# Fitting a nanobody to an SCP2 domain-containing protein

An aspartate stands out at this site on an SCP2 domain-containing protein. It lies in a loop, just after a proline and just before a short strand that leads toward a helix. The binder is a 120-residue nanobody, mutated here one variant after another. Structures and effects on binding all come from computer prediction, not from measurement.

Target: MTPTHTTPTAISEEWFTALAEAVHSDRETQVIGRYSDFWIGAVSPGNWQVALSFRISELVPAPWEDLPREHILISATQAGWEQIFDPQPKPLHHDLLALAKNSPDVTVSGSDVELVRNLRVIARLIDLGKALHAQH

Starting nanobody: DVQLVESGGGLVQPGGSLRLSCAASGDISRFNQMGWYRQAPGKQRELVATILHDGSTNYADSVKGRFTISRDNAKNTVYLQMNSLRPEDTAVYYCNALKQTGFLNPANYWGQGTLVTVSS

Co-folded model of the target and the binder:
């Protein structure tokens, strides 16, 4: 099916719907995400928030109220979200944990166990987001 | 570790104003977020206002238009200007800071609180 709208320029709640479509079409995610079952809360405080379910290799945006107690939380300013999905990252911004350590615009919290267990999948999701962001 | 010390609480009549200050022991320009929370007797602690690293601010609906959060990075101090105070604003007000200290789970720091009483 051809998408009915263009990918949003700004990283937003709607932008994650476009990411989910890219994840659906990605063969690497289908392999590495086969046994994954986790949630990400994605927040730009004061702007938007979205719950993201990843199960059986599919990323599915959901209402914030669906976010379970055990989840990974990525909270960032809009500049921080631009850093996360920057296709040409600056030094010390190459991955999510480096950003969290070195950028005050990005925080990562919640379940350490879920983050570590699923880090390869999360890294692929971010790479897909970088590719998506590069298209505009 | 970060230490936060609130000041400026007190007794004020309805419609009055107070300005709370929160002095931090560290360089607040490196914090992810600072904010104010409040807790009335018998109630849960609730968010009042936050200020993020980029200077953007967020407010609880109950205080929008009446309260203003601001900061002075040179003095490592965050302020809460409270105008048009109402009896329901009566609470202990807590300063909060969020600072990433490692890879995961930024540390939350809390002050000891300052009491604000709005009464005739």
């Amino acid at each position: 099916m051809t998408p009915t709208h263009t990918t949003p320029t700004a990283i937003s709640e709607e932008w994650f719907t476009a990411l989910a479509e890219a994840v659906h079409s990605d063969r690497e995610t289908q392999v590495i995400g086969r046994y994954s079952d986790f949630w990400i809360g994605a927040v730009s405080p004061g702007n938007w928030q979205v719950a993201l379910s990843f199960r059986i290799s599919e990323l599915v945006p959901a209402p914030w109220e669906d976010l379970p107690r055990e989840h990974i939380l990525i909270s960032a300013t809009q500049a921080g979200w631009e850093q996360i999905f920057d296709p040409q990252p600056k030094p010390l911004h190459h991955d999510l944990l480096a950003l969290a350590k070195n950028s005050p615009d990005v925080t990562v919290s919640g379940s350490d166990v879920e983050l570590v267990r699923n880090l390869r999948v999360i890294a692929r999701l971010i790479d897909l987001g970088k590719a998506l962001h590069a298209q505009h | 570790d970060v230490q936060l010390v609130e000041s400026g609480g007190g007794l004020v009549q309805p419609g009055g104003s107070l300005r709370l200050s929160c002095a931090a022991s560290g360089d607040i320009s490196r914090f992810n977020q600072m904010g104010w929370y409040r807790q009335a007797p018998g109630k849960q602690r609730e968010l009042v206002a936050t200020i993020l690293h980029d200077g953007s601010t967020n407010y609880a609906d109950s205080v929008k238009g009446r309260f203003t959060i601001s900061r002075d990075n040179a003095k490592n101090t965050v302020y809460l200007q409270m105008n048009s105070l109402r009896p329901e604003d009566t609470a202990v007000y807590y300063c909060n800071a969020l600072k990433q200290t490692g890879f995961l789970n930024p540390a939350n720091y809390w002050g000891q609180g300052t009491l604000v009483t709005v009464s005739s």

Numbering runs sequentially along each chain, with no antibody scheme. In the starting model, the binder's CDR1 and CDR2 meet the loop bearing that aspartate, target Asp105, while CDR3 runs along the strand at target Thr107 and Val108.

## 1. L104F

Binder Leu104, in CDR3, rests against target Val108, Asp112 and Leu115. With phenylalanine there, the variant outperforms the start in silico and becomes the best design so far.

The ring keeps those neighbours and also reaches target Ser109, Gly110 and Ser111, although binder Asn105 loses a hydrogen bond to target Asp112. The gain probably comes from good nonpolar coverage of the patch around target Val108 and Leu115.

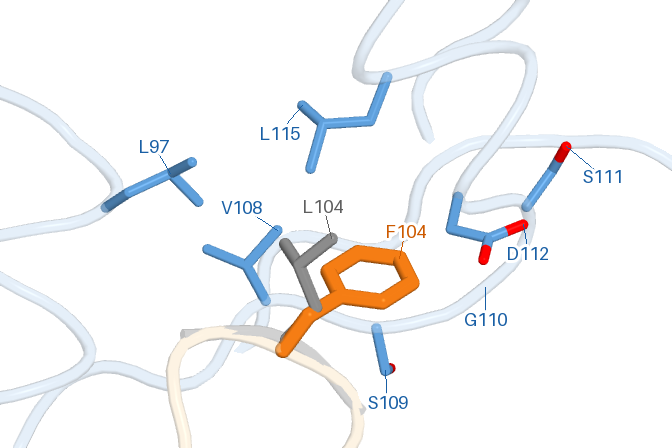
L104F beside target Val108, Asp112 and Leu115, with the old side chain gray, the new one orange and target residues blue. Dashes in these pictures mark polar contacts in a single prediction; only those that persist from model to model count as bonds in the text.

## 2. H53N and Q100N

Binder His53, in CDR2, lies against target Pro104 and Asp105 and hydrogen-bonds to the aspartate. Binder Gln100, in CDR3, only grazes target Ala100, Lys101, Thr107 and Val108. Making both asparagine gives a variant that ranks far worse.

The model cannot place it confidently. Losing the histidine's contacts is a plausible cause, but the two mutations are not separated here.

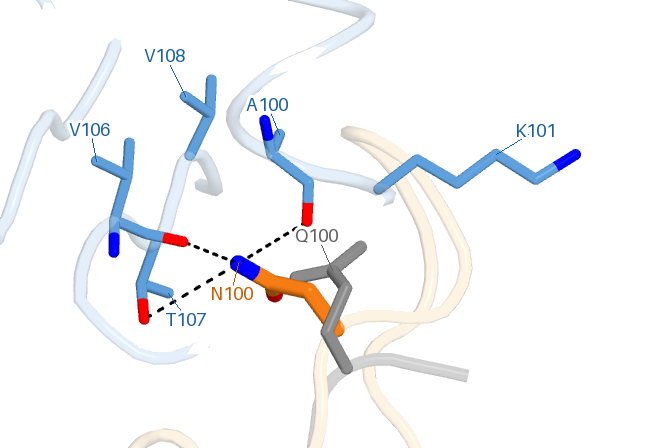
Q100N among target Ala100, Lys101, Val106, Thr107 and Val108.

## 3. L52I

Binder Leu52, in CDR2, sits on target Pro45 and Thr77. Its isomer isoleucine underperforms in silico, so leucine stays.

Isoleucine touches the same residues, and the contacts do not explain the drop. Branching closer to the backbone may fit less comfortably.

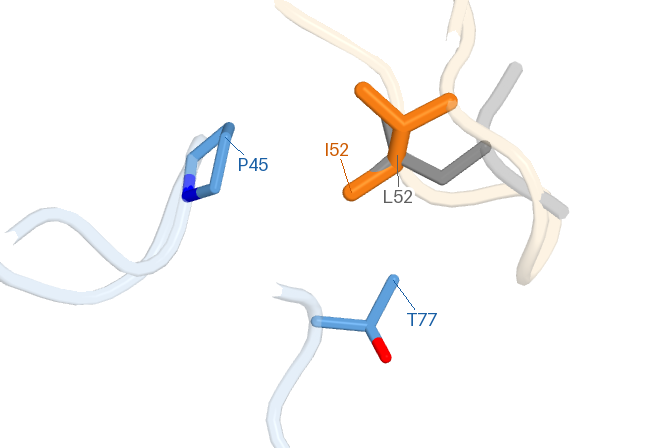
L52I next to target Pro45 and Thr77.

## 4. D54N and F103W

Binder Asp54, in CDR2, touches target Thr77 and lies near the like charge of target Asp105. Binder Phe103, in CDR3, leans on target Lys101. Asparagine at 54 with tryptophan at 103 ranks worse.

No reliable pose emerges. Removing a repulsive charge looks helpful on paper, but either it is not, or the bulkier tryptophan outweighs the benefit.

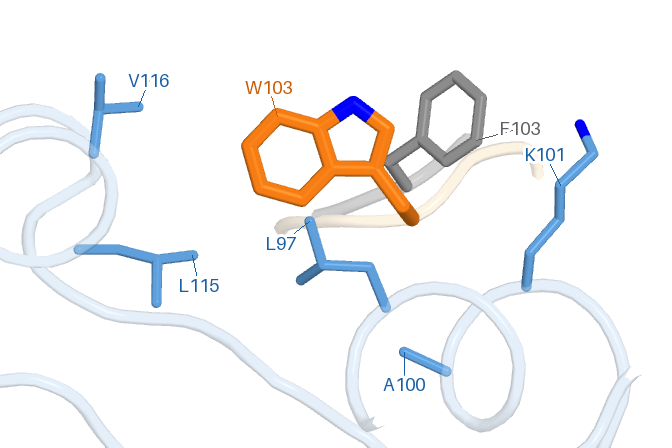
F103W with target Leu97, Ala100, Lys101, Leu115 and Val116.

## 5. D54S and F104H

Binder Asp54, against target Thr77, becomes serine, while binder Phe104, which covers target Val108 through Asp112 and Leu115, becomes histidine. In silico, the pair underperforms badly.

Its position on the target is uncertain. A polar imidazole probably suits the valine and leucine patch poorly, though the serine may share the blame.

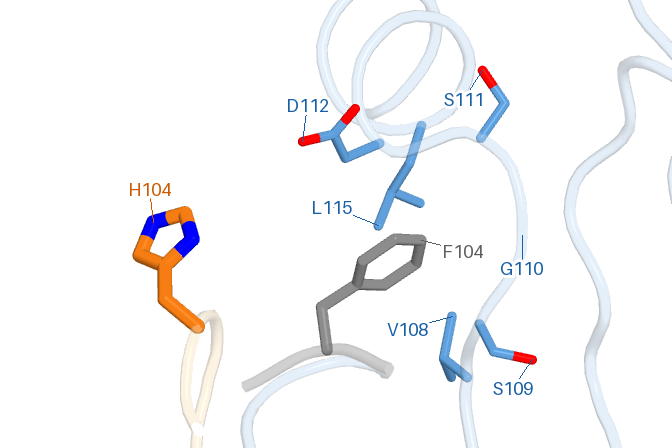
F104H laid onto the earlier pose, near target Val108, Asp112 and Leu115.

## 6. D54T

Binder Asp54 now changes alone, so that threonine faces target Thr77 and Asp105. This variant ranks far worse.

With no trustworthy pose, the contacts offer no explanation. Every replacement at 54 removes the charge, and none yields a better design. The aspartate may help shape the CDR2 turn, as aspartates before glycine often do.

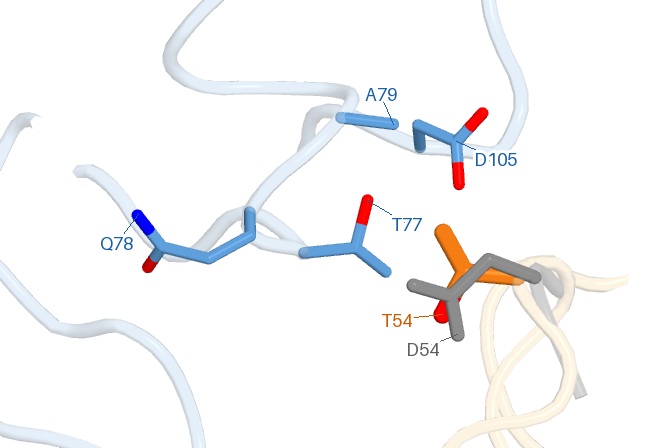
D54T laid onto the earlier pose, with target Thr77, Gln78, Ala79 and Asp105.

## 7. N105L and P106T

In CDR3, binder Asn105 pairs backbone to backbone with target Val108, touches Ser109 and hydrogen-bonds to the backbone of Gly110. Binder Pro106 rests on target Thr107. Leucine and threonine in their places underperform by a wide margin in silico.

The predicted docking is unreliable. Leucine has no side-chain group for hydrogen bonding, and threonine lacks proline's rigidity, so either could loosen CDR3 from the strand.

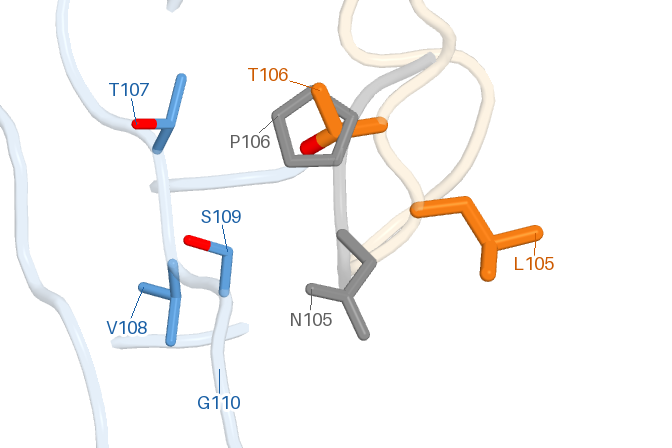
N105L and P106T laid onto the earlier pose, along target Thr107 to Gly110.

## 8. F104G and N105P

Binder Phe104, over target Val108 and Leu115, becomes glycine, and binder Asn105, paired with target Val108, becomes proline. The result ranks worse than the best design so far.

The model settles on no convincing pose. Glycine presumably leaves the nonpolar patch bare, and proline has no backbone NH to offer a strand. Their separate costs are unknown.

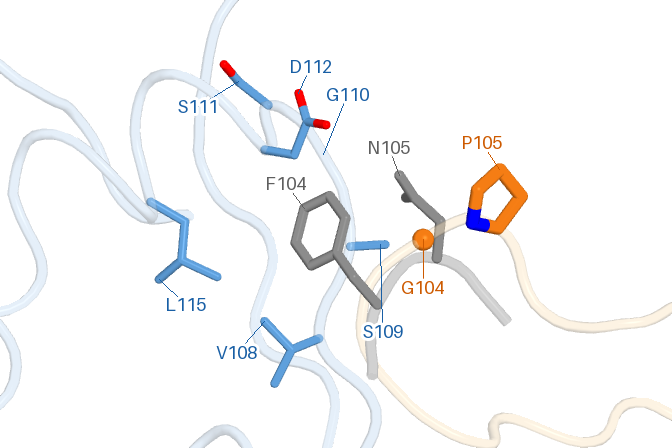
F104G and N105P beside target Val108 to Asp112 and Leu115.

## 9. F103Y

Binder Phe103 lies against target Lys101, and tyrosine adds a hydroxyl to that ring. The ranking is essentially unchanged, and phenylalanine is kept.

Tyrosine touches target Leu97 as well as Lys101, but forms no new hydrogen bond. The ring probably does the work, lying against the lysine's hydrocarbon stem.

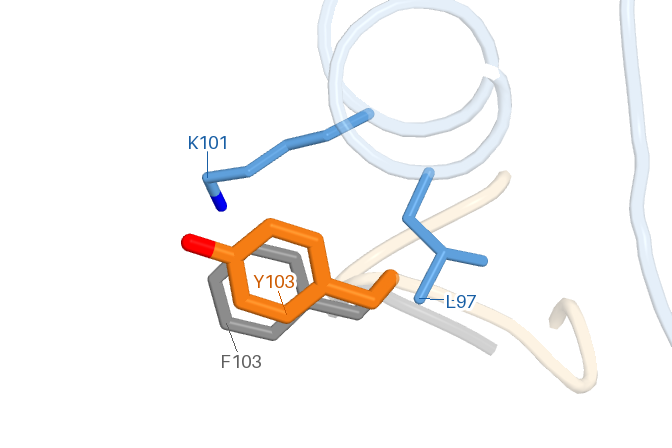
F103Y against target Leu97 and Lys101.

## 10. N32S and H53E

Binder Asn32, in CDR1, hydrogen-bonds to the backbone of target Pro104 and touches Pro104 and Thr107. It becomes serine, while binder His53, the partner of target Asp105, becomes glutamate. The variant ranks far worse.

It has no dependable pose. Glutamate would put a negative charge directly beside the target's aspartate, a likely penalty, although the shorter serine may also give up contact.

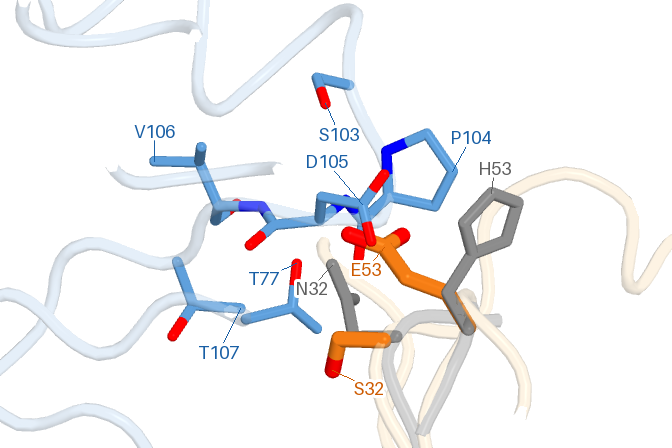
N32S and H53E laid onto the earlier pose, around target Pro104, Asp105 and Thr107.

## 11. F31W

Binder Phe31, in CDR1, only brushes target Pro104. Tryptophan here performs about equally in silico and is not adopted.

The larger ring is just as peripheral, which probably explains the indifference. Elsewhere, binder Gln100 gains a hydrogen bond to the backbone of target Ala100, without an evident benefit.

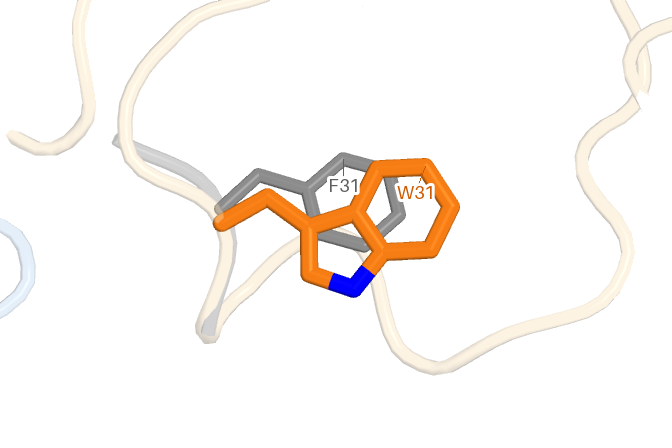
F31W, with no target residue close enough to be drawn.

## 12. N58Y and Q100L

Binder Asn58, in CDR2, skims target Pro45 and Gly46, and binder Gln100 lightly meets target Ala100, Lys101, Thr107 and Val108. Tyrosine at 58 with leucine at 100 underperforms heavily in silico.

The complex is not predicted with confidence. Leucine may put a nonpolar group beside backbone atoms that need a polar partner, or tyrosine may crowd the target's Pro45 loop.

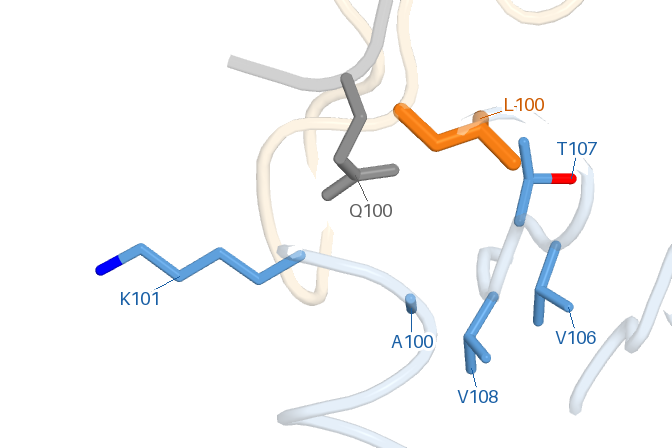
Q100L laid onto the earlier pose, among target Ala100, Lys101 and Val106 to Val108.

## 13. R30L and H53L

Binder Arg30, in CDR1, makes glancing contact with target Pro104, while binder His53 engages both Pro104 and Asp105. With leucine at both positions, the design ranks far worse.

Once more the placement is doubtful. Leucine cannot hydrogen-bond to the aspartate, and losing arginine removes a positive charge. Every variant lacking His53 fares poorly, which suggests that it matters, though it never changes alone.

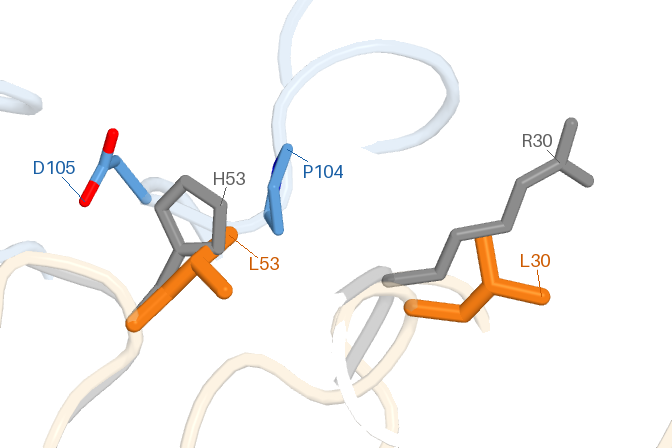
H53L and R30L laid onto the earlier pose, near target Pro104 and Asp105.

## 14. F31Y and N32F

Binder Phe31, at the fringe of target Pro104, becomes tyrosine. Binder Asn32, which bonds to that proline's backbone and touches target Thr107, becomes phenylalanine. Together they outperform the best design so far in silico, and both are carried forward.

Tyr31 remains marginal. Phe32 gives up the hydrogen bond but spreads across target Pro45, Ser75, Ala76, Asp105 and Thr107, while binder Gln100 gains a bond to the backbone of target Val106. The ring's broader packing is the likelier cause, though this pair alone cannot establish it.

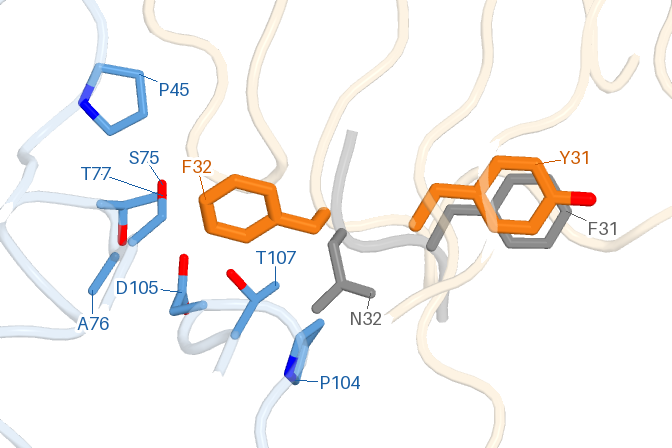
N32F and F31Y with target Pro45, Ser75, Ala76, Pro104, Asp105 and Thr107.

## 15. Q100N and F104I

Binder Gln100 now hydrogen-bonds to the backbone of target Ala100, Ser103 and Val106 and touches Thr107. Binder Phe104 still covers the patch around target Val108 and Leu115. Asparagine at 100 with isoleucine at 104 ranks better, making this the best design so far.

Asn100 keeps those backbone bonds with a shorter side chain, though it leaves target Thr107. Ile104 touches only target Val108, Asp112 and Leu115, and binder Asn105 loses contact with target Ser109. With less contact overall, a snugger fit may be responsible, but neither mutation can claim the credit. The result also points to H53N as the likelier culprit in variant 2, although the background differs.

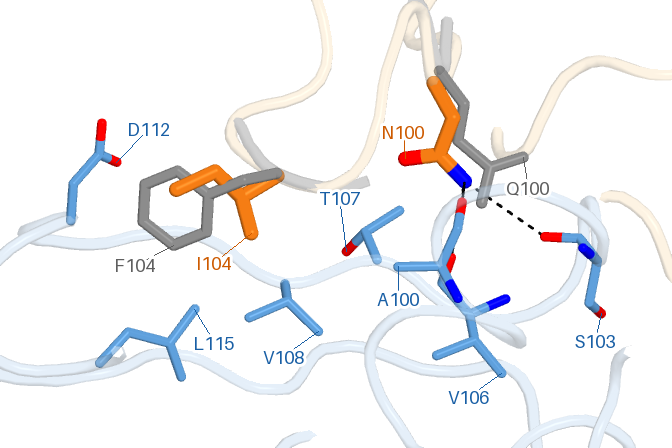
F104I and Q100N with target Ala100, Ser103, Val106, Val108, Asp112 and Leu115.

## 16. F32N

Binder Phe32, spanning target Pro45, Ser75, Ala76, Asp105 and Thr107, returns to asparagine. The reversion underperforms in silico, so phenylalanine remains.

Asn32 recovers its bond to the backbone of target Pro104 and its contacts with Pro104 and Thr107. This single change isolates position 32, where broad aromatic packing appears to be worth more than the hydrogen bond.

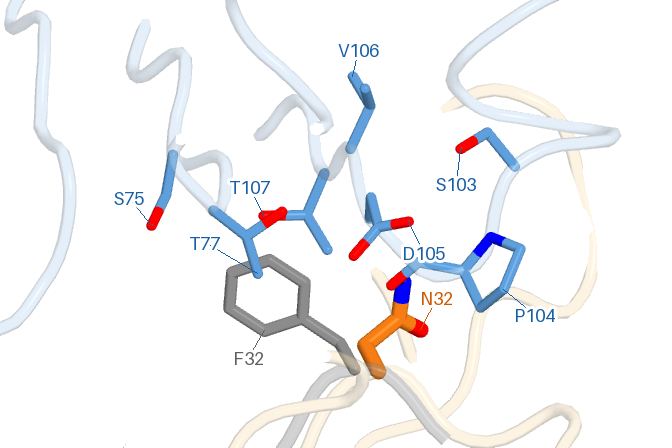
F32N near target Ser75, Thr77, Pro104, Asp105 and Thr107.

## 17. P106G

Binder Pro106, resting on target Thr107, becomes glycine. The variant ranks far worse, and no credible pose is found.

Glycine removes both the ring's contact and its restraint on the backbone. Proline probably holds CDR3 in shape for pairing with the target strand, which would fit variant 7 too.

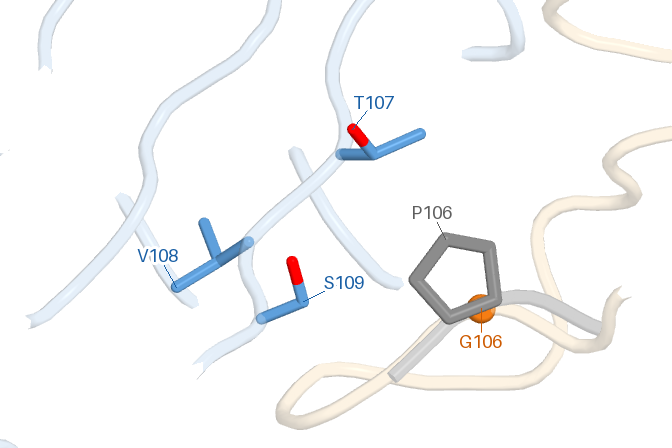
P106G beside target Thr107, Val108 and Ser109.

## What this target wants

The best design overall is variant 15, which differs from the start by F31Y, N32F, Q100N and L104I. It ranks far better than the start, and its interface is predicted with moderate confidence.

Final nanobody: DVQLVESGGGLVQPGGSLRLSCAASGDISRYFQMGWYRQAPGKQRELVATILHDGSTNYADSVKGRFTISRDNAKNTVYLQMNSLRPEDTAVYYCNALKNTGFINPANYWGQGTLVTVSS

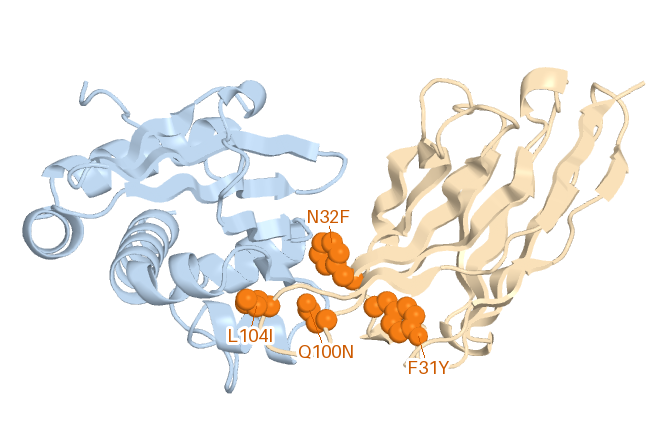
The final complex, with the target pale blue, the binder pale orange and side chains that differ from the start as orange spheres.

In CDR1 and CDR2, the predictions favor an aromatic ring at binder position 32, reaching from target Pro45 to Thr107, and leucine at 52 against target Pro45 and Thr77. They favor keeping binder His53 as a partner for target Asp105, and binder Asp54 despite its charge. Binder position 31 seems tolerant among aromatics.

In CDR3, they favor an amide at 100 for the target's backbone, phenylalanine or tyrosine at 103 against target Leu97 and Lys101, and a hydrophobic side chain at 104 over target Val108 and Leu115. Binder Asn105 and Pro106 hold the modelled contact with the target strand.

The clearest changes to avoid, each tested alone, are asparagine at binder position 32, isoleucine at 52, threonine at 54 and glycine at 106. Replacing binder His53 or Asn105, or putting leucine at 100 or histidine or glycine at 104, also looks unfavorable in the predictions, though that evidence comes only from paired mutations.